Antibody Fv variants against ribosomal protein bL21

The target is large ribosomal subunit protein bL21 from Lactobacillus johnsonii: MYAVIKTGGKQYKVAKGDSVFVEKLEVKPGDEVTFDEVILVNDGKSTKIGTPVVEGAKVVAKVEKQGKEKKVVTFKYKPKKHSHTKYGHRQPYTKVTIESIEA

The starting Fv, with heavy (HC) and light (LC) chains each numbered sequentially: VH: QVQLVQSGAEVKKPGSSVKVSCKASGYSISGSSINWVRQAPGQGLEYLGIIRTAFGDTNYNEKFKGRVTITADKSTSTAYMELSSLRSEDTAVYYCARERIVIPKIVLYLMVWGQGTMVTVSS VL: DVVMTQSPLSLPVTLGQPASISCRSSQSLVSDFGDTELYWFQQRPGQSPRRLIYQASKRDSGVPDRFSGSGSGTDFTLKISRVEAEDVGVYYCMQDLHSPNTFGQGTKLEIK

In silico complex, binder last:
């Protein structure tokens, strides 16, 4: 059994027990959260597809941590014949563990 | 339209236990947290603990050191707070509060409180 | 435990006038990802508490926009831009960063 949820403008295929790194949510580690925007549910026999969401479906998850991805480092040539400019940015994420898919 | 209905007032002797129930009507308590708070007569609010119903995770105020137990029964949509070894200073109104964190497009923090349960501890 | 100190403890206000309640914590309430875990509750006479503000400045659902919260770190303020009769009650701040959660002593708001 799996579902596709939409959060932070992105879609994620999820099943019970999965660890999923979603777009940052304003929640604390240990919180239980419910994703209401469920696009698709497959129960192993059939597929329910949302129009735009599967009515009554929800995915419950536990927040494990908040984090950021590693920096990307680049250099650019300096006027003295060479230079490198470091551009670092981190992609904020929320790690969740899927507890249940309810449809 | 979610409501939390708590069990009725209780009078207890020191050394006994009390178990207060908190029933959700209209919705399951699944995927939510149930917080417990108390208020002694004429006093402020004091936090007891929380249960997160999906995994049954609990966290207690250490002040109550093994005297408080918080449980939930998803099949009846009811949470419970049990306080043992009662003392006169445990006389208070006990409140449950349900928090849901839902993510349609933005994070919504939804909170509903029970009506309170008076527990009187006297000799 | 984190000590939450409110002032004033008693706040008589004329209808239609602003009100301001201060809350100070003994430790920073800023989480590892920058959110502030400070909450405001209202308890009207004879009623259960009601959350007004979460994460220092965000209004809970159904809370009028005359209520606003501000602050960061250890110093926080709840403001009511124009006090109405229904605002009578006791206001509590609470922190939810350091175990256990702790409340301020309460500020009793009364109409002069």

All structures and outcomes here come from computational predictions of the binding interface, and none is measured.

Trial 1. With the starting Fv as the parent, what do HC R52S in CDR-H2 and HC Y109F in CDR-H3 do together?

Prediction: The variant is predicted to bind worse. In the parent, HC Arg52 hydrogen-bonds to the backbone of target Gly30 and rests against target Glu32, while HC Tyr109 bonds to the backbone of target Glu26. Serine is shorter and phenylalanine lacks the hydroxyl, so both bonds may be lost, but the variant has no reliable modelled position to confirm this.

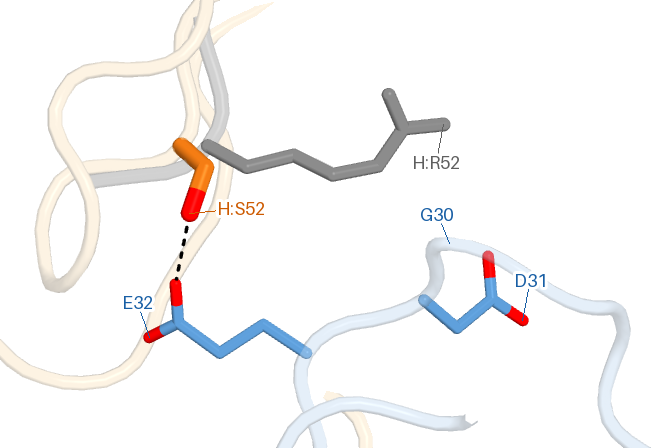
HC R52S beside target Gly30, Asp31 and Glu32, with the old side chain gray, the new one orange and target residues blue. Here and below, any dashes link polar atoms that lie close in one sampled model; some don't hold up in repeat predictions, and the text doesn't count them.

Trial 2. How does HC A54V, in CDR-H2, fare?

Prediction: It is predicted to bind worse. HC Ala54 lies against target Glu32 and Glu99, and its backbone hydrogen-bonds to Glu32. Valine adds branched bulk, but the modelled complex is too uncertain to show why it does worse in this parent.

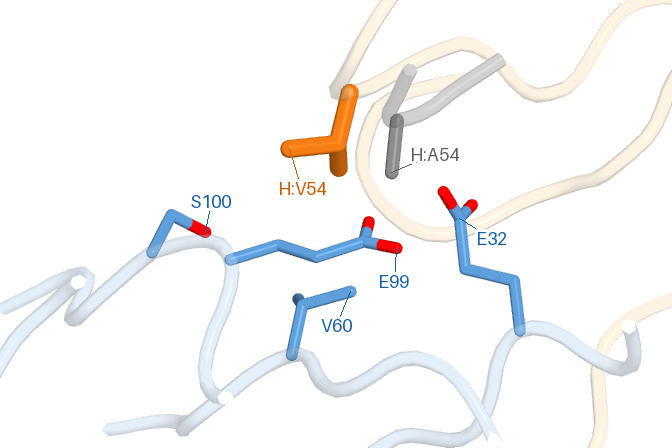
HC A54V with target Glu32, Val60 and Glu99.

Trial 3. What about the neighboring substitution, HC F55H?

Prediction: Binding is again predicted to be worse. HC Phe55 leans on target Lys62 and Glu99 and makes a backbone hydrogen bond to target Glu32. A smaller, more polar ring may cover those long side chains less well, though histidine's placement is unresolved.

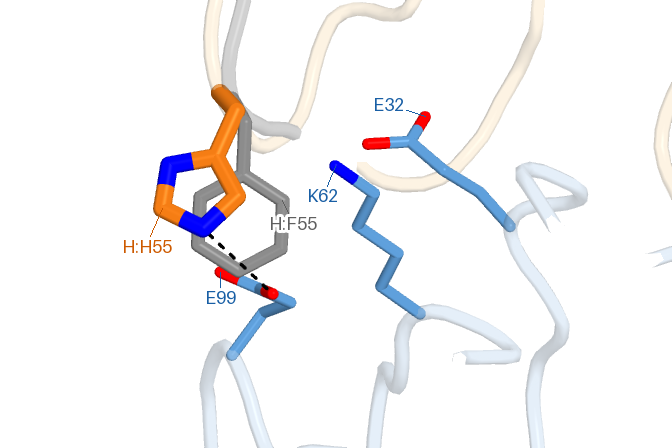
HC F55H with target Glu32, Lys62 and Glu99.

Trial 4. What follows from pairing HC S32F in CDR-H1 with LC K58R in CDR-L2?

Prediction: The pair is predicted to bind worse. HC Ser32 only grazes target Glu32, and LC Lys58 forms a salt bridge with target Glu26. One substitution puts a large nonpolar ring near an acid, and the other reshapes a positive group. Without a dependable structure, the cause stays open.

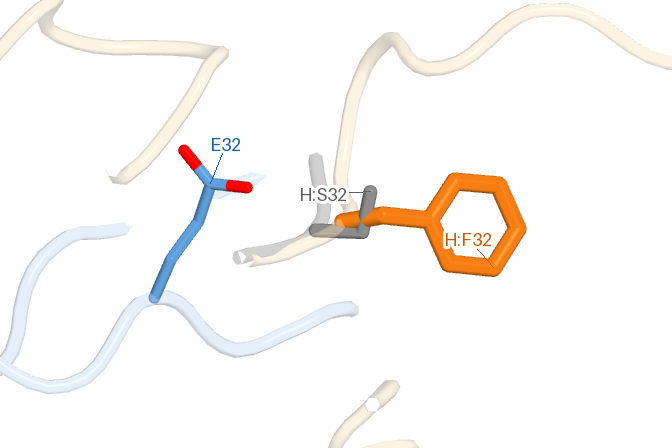
HC S32F beside target Glu32.

Trial 5. What if HC R52S is combined with HC S30I, in CDR-H1?

Prediction: This variant is predicted to bind worse, so the starting Fv remains the parent. HC Ser30 has only marginal contact with target Glu102, whereas HC Arg52 engages the target strand at Gly30 and Glu32. Losing arginine is a plausible cause shared with trial 1, but neither trial isolates it or places the variant reliably.

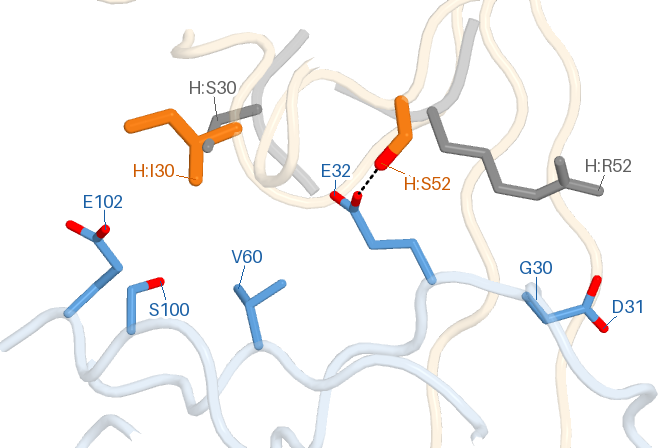
HC R52S and HC S30I with target Gly30, Asp31, Glu32 and Glu102.

Trial 6. What does LC E37F do in CDR-L1?

Prediction: It is predicted to bind better and becomes the parent. LC Glu37 lies against target Lys28, while phenylalanine contacts both Lys28 and Val27 in that loop. The ring probably suits the nonpolar surface of the valine and the lysine's hydrocarbon stem. Elsewhere, LC Asp35 gains a salt bridge with target Lys24 and contact with target Glu26, although HC Arg52 now sits near the like charge of target Lys28.

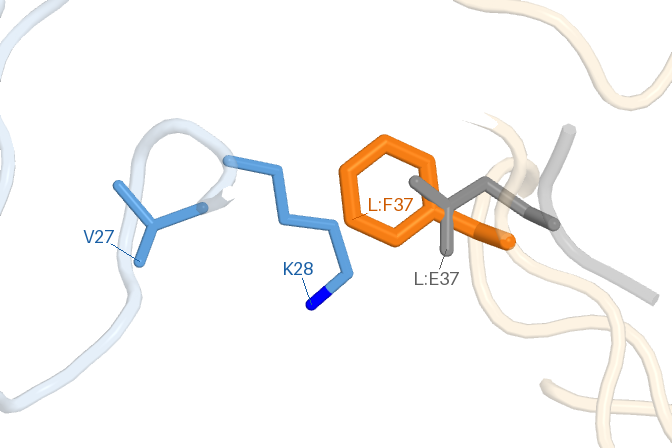
LC E37F with target Val27 and Lys28.

Trial 7. How does adding a hydroxyl to that ring, LC F37Y, compare?

Prediction: Tyrosine is predicted to bind worse. It keeps the contact with target Lys28 but trades packing against target Val27 for a hydrogen bond to its backbone. LC Asp35 also stops packing against target Glu26. Nonpolar coverage seems worth more here than an added polar bond.

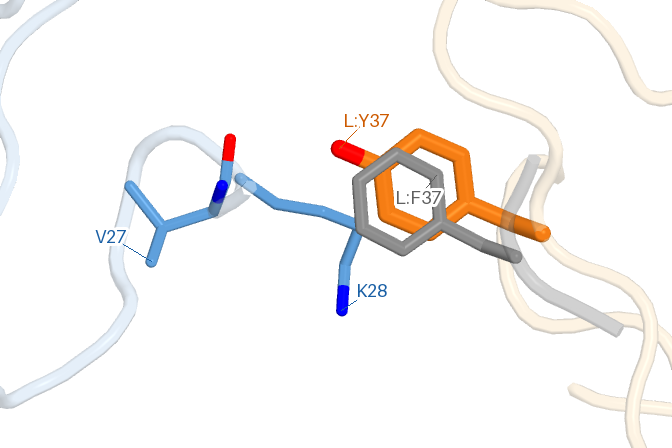
LC F37Y with target Val27 and Lys28.

Trial 8. What is the effect of LC D96Q, in CDR-L3?

Prediction: The variant is predicted to bind worse. LC Asp96 sits against target Lys28 and forms a salt bridge with it, whereas neutral glutamine hardly reaches it. The negative charge is probably what this position contributes.

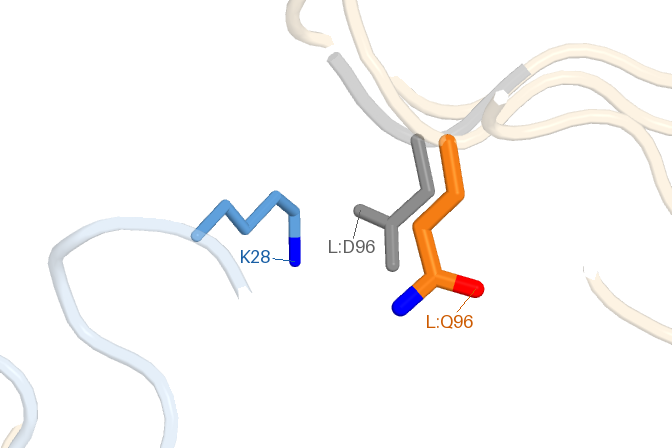
LC D96Q beside target Lys28.

Trial 9. How do LC F33S and LC D35T, both in CDR-L1, act together?

Prediction: They are predicted to bind better, and both pass into the parent. LC Phe33 spreads over target Gln66, Gly67 and Lys68. Serine keeps the Gln66 contact and adds a backbone hydrogen bond to target Lys24. LC Thr35 gives up aspartate's salt bridge to that lysine and only brushes target Glu26, but it no longer holds a negative charge beside that acid. The new bond or the relieved repulsion could explain the gain, and their shares cannot be separated.

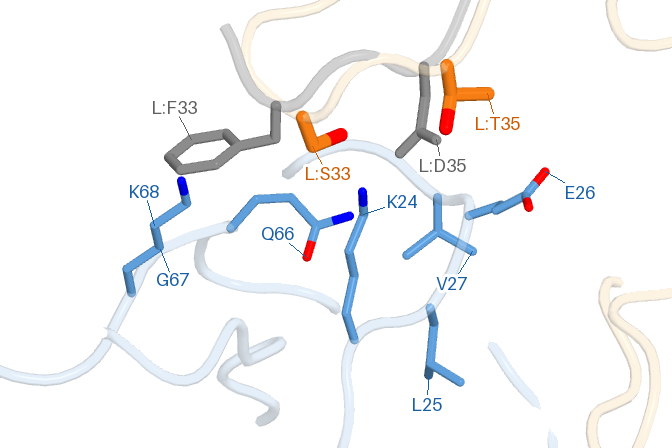
LC F33S and LC D35T with target Lys24, Glu26, Gln66, Gly67 and Lys68.

Trial 10. What happens with HC P104G, in CDR-H3?

Prediction: It is predicted to bind far better and is carried forward. HC Pro104 skims target Thr7, Asp36 and Glu37, and glycine skims only the last two, so direct contacts do not explain the gain. Elsewhere, HC Ile101 picks up contact with target Val27, and LC Thr35 gains a hydrogen bond to target Glu26 as LC Lys58 loses its salt bridge there. Freeing the backbone from proline's ring may let CDR-H3 settle better along the target strand.

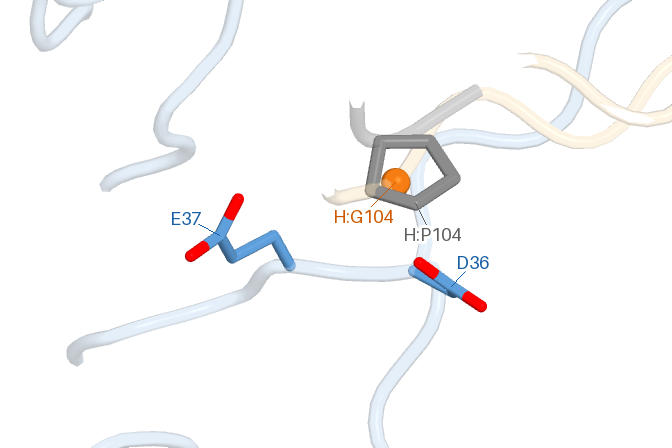
HC P104G with target Asp36 and Glu37.

Trial 11. How does this parent respond to HC S30R, in CDR-H1?

Prediction: Predicted binding is about the same, and the parent is kept. Arginine turns serine's faint contact with target Glu102 into packing and a salt bridge. The cost of desolvating the charges and fixing a flexible side chain may cancel the benefit.

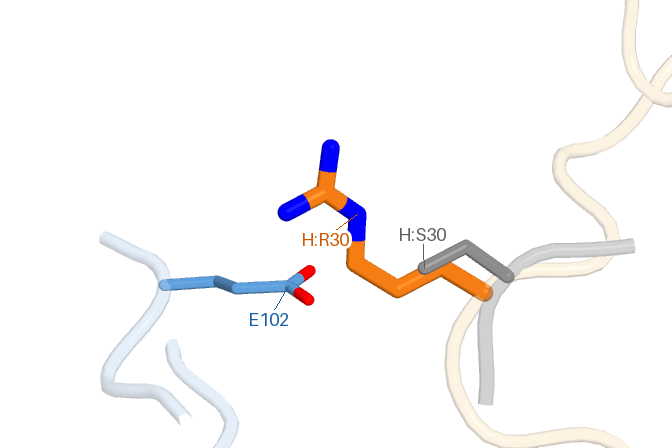
HC S30R beside target Glu102.

Trial 12. What does HC A54V do in the current parent?

Prediction: It is predicted to bind about equally well, so alanine stays. Valine preserves the backbone bond and packing with target Glu32 and also reaches target Val60 and Glu99, to no net benefit. The contrast with trial 2 suggests that tolerance for valine depends on the rest of the interface.

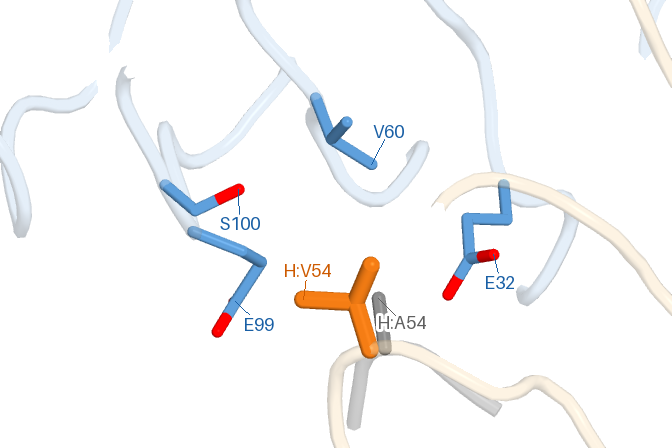
HC A54V with target Glu32, Val60 and Glu99.

Trial 13. What comes of HC S33A in CDR-H1 with HC R52V in CDR-H2?

Prediction: The pair is predicted to bind far worse. HC Ser33 scarcely meets target Glu32. HC Arg52, despite its closeness to target Lys28, forms a salt bridge with target Asp31 in addition to its Gly30 and Glu32 contacts. Valine's side chain can supply neither charge nor hydrogen bond, making it the likelier cause, although the substitutions come together and the variant cannot be placed with confidence.

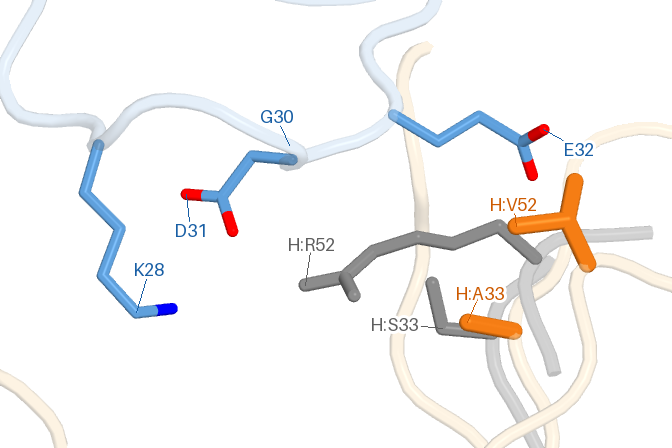
HC R52V and HC S33A laid onto the parent's pose, with target Lys28, Gly30, Asp31 and Glu32.

Trial 14. How does HC Y109F behave on its own?

Prediction: Predicted binding is essentially unchanged, and tyrosine stays. Phenylalanine loses the hydrogen bond to the backbone of target Glu26 and only lightly touches that residue and target Val27. The bond appears dispensable here, which points toward HC R52S in trial 1, though the parent differs.

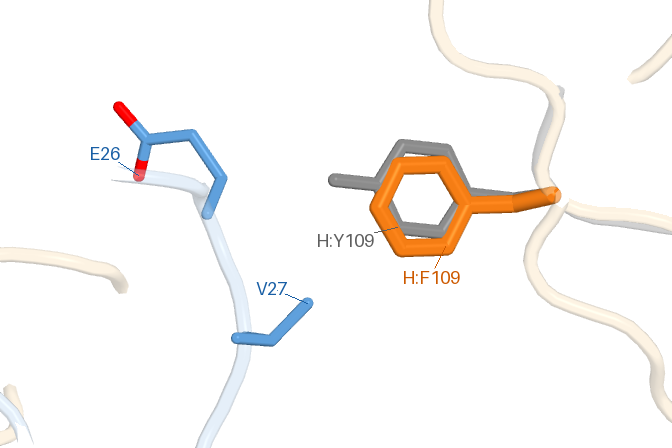
HC Y109F with target Glu26 and Val27.

Trial 15. What does HC V102Y do in CDR-H3?

Prediction: It is predicted to bind worse. HC Val102 rests on target Asp36, whereas tyrosine lies on target Thr34, and HC Ile103 loses its own packing against that threonine. The large ring may be displacing its neighbor.

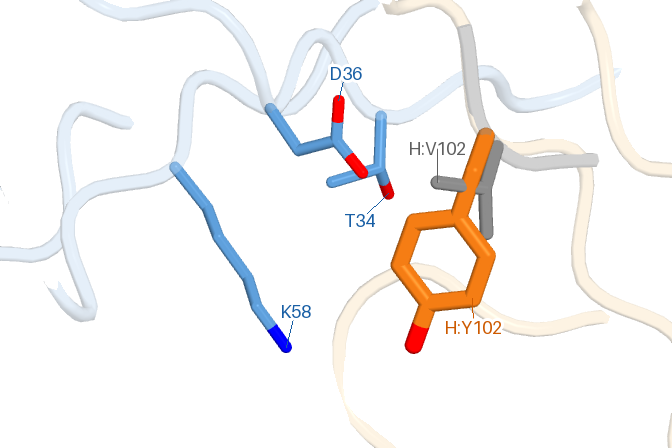
HC V102Y with target Thr34, Asp36 and Lys58.

The best design overall comes from trial 10, carries LC F33S, LC D35T, LC E37F and HC P104G, and is predicted to bind far better than the start: VH: QVQLVQSGAEVKKPGSSVKVSCKASGYSISGSSINWVRQAPGQGLEYLGIIRTAFGDTNYNEKFKGRVTITADKSTSTAYMELSSLRSEDTAVYYCARERIVIGKIVLYLMVWGQGTMVTVSS VL: DVVMTQSPLSLPVTLGQPASISCRSSQSLVSDSGTTFLYWFQQRPGQSPRRLIYQASKRDSGVPDRFSGSGSGTDFTLKISRVEAEDVGVYYCMQDLHSPNTFGQGTKLEIK

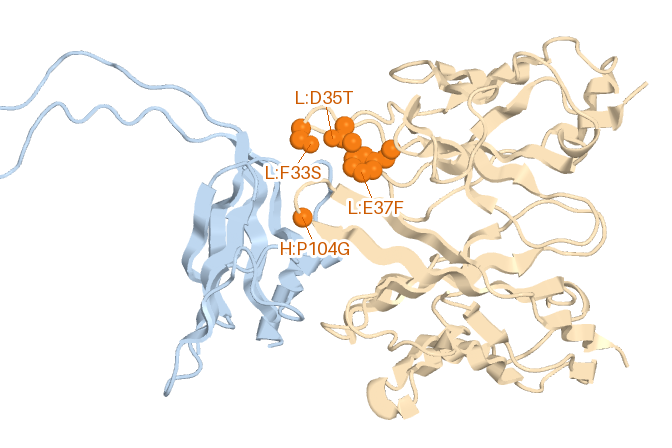
The whole final complex, with the target pale blue, the binder pale orange and side chains that differ from the start as orange spheres.

The predictions favor a binder that pairs CDR-H3 with the target strand around Thr34. In the confidently modelled final interface, HC Ile101 and Ile103 make backbone hydrogen bonds there and together cover target Leu25, Val27, Val33 and Phe35, while HC Lys105 pairs with target Glu37. Compact valine is preferred to tyrosine at HC 102, and glycine strongly to proline at HC 104. In CDR-H2, the favored set is HC Arg52 at target Gly30 and Asp31, HC Phe55 against target Lys62 and Glu99, and HC Asp57 opposite that lysine.

Along the target loop from Lys24 to Lys28, the predictions favor a nonpolar ring at LC 37, an acid at LC 96 and, as a pair, small neutral polar residues at LC 33 and 35. They argue against tyrosine at LC 37, histidine at HC 55, glutamine at LC 96 and combinations that remove HC Arg52. Extra contacts from HC 30 or 54 bring no predicted gain in binding.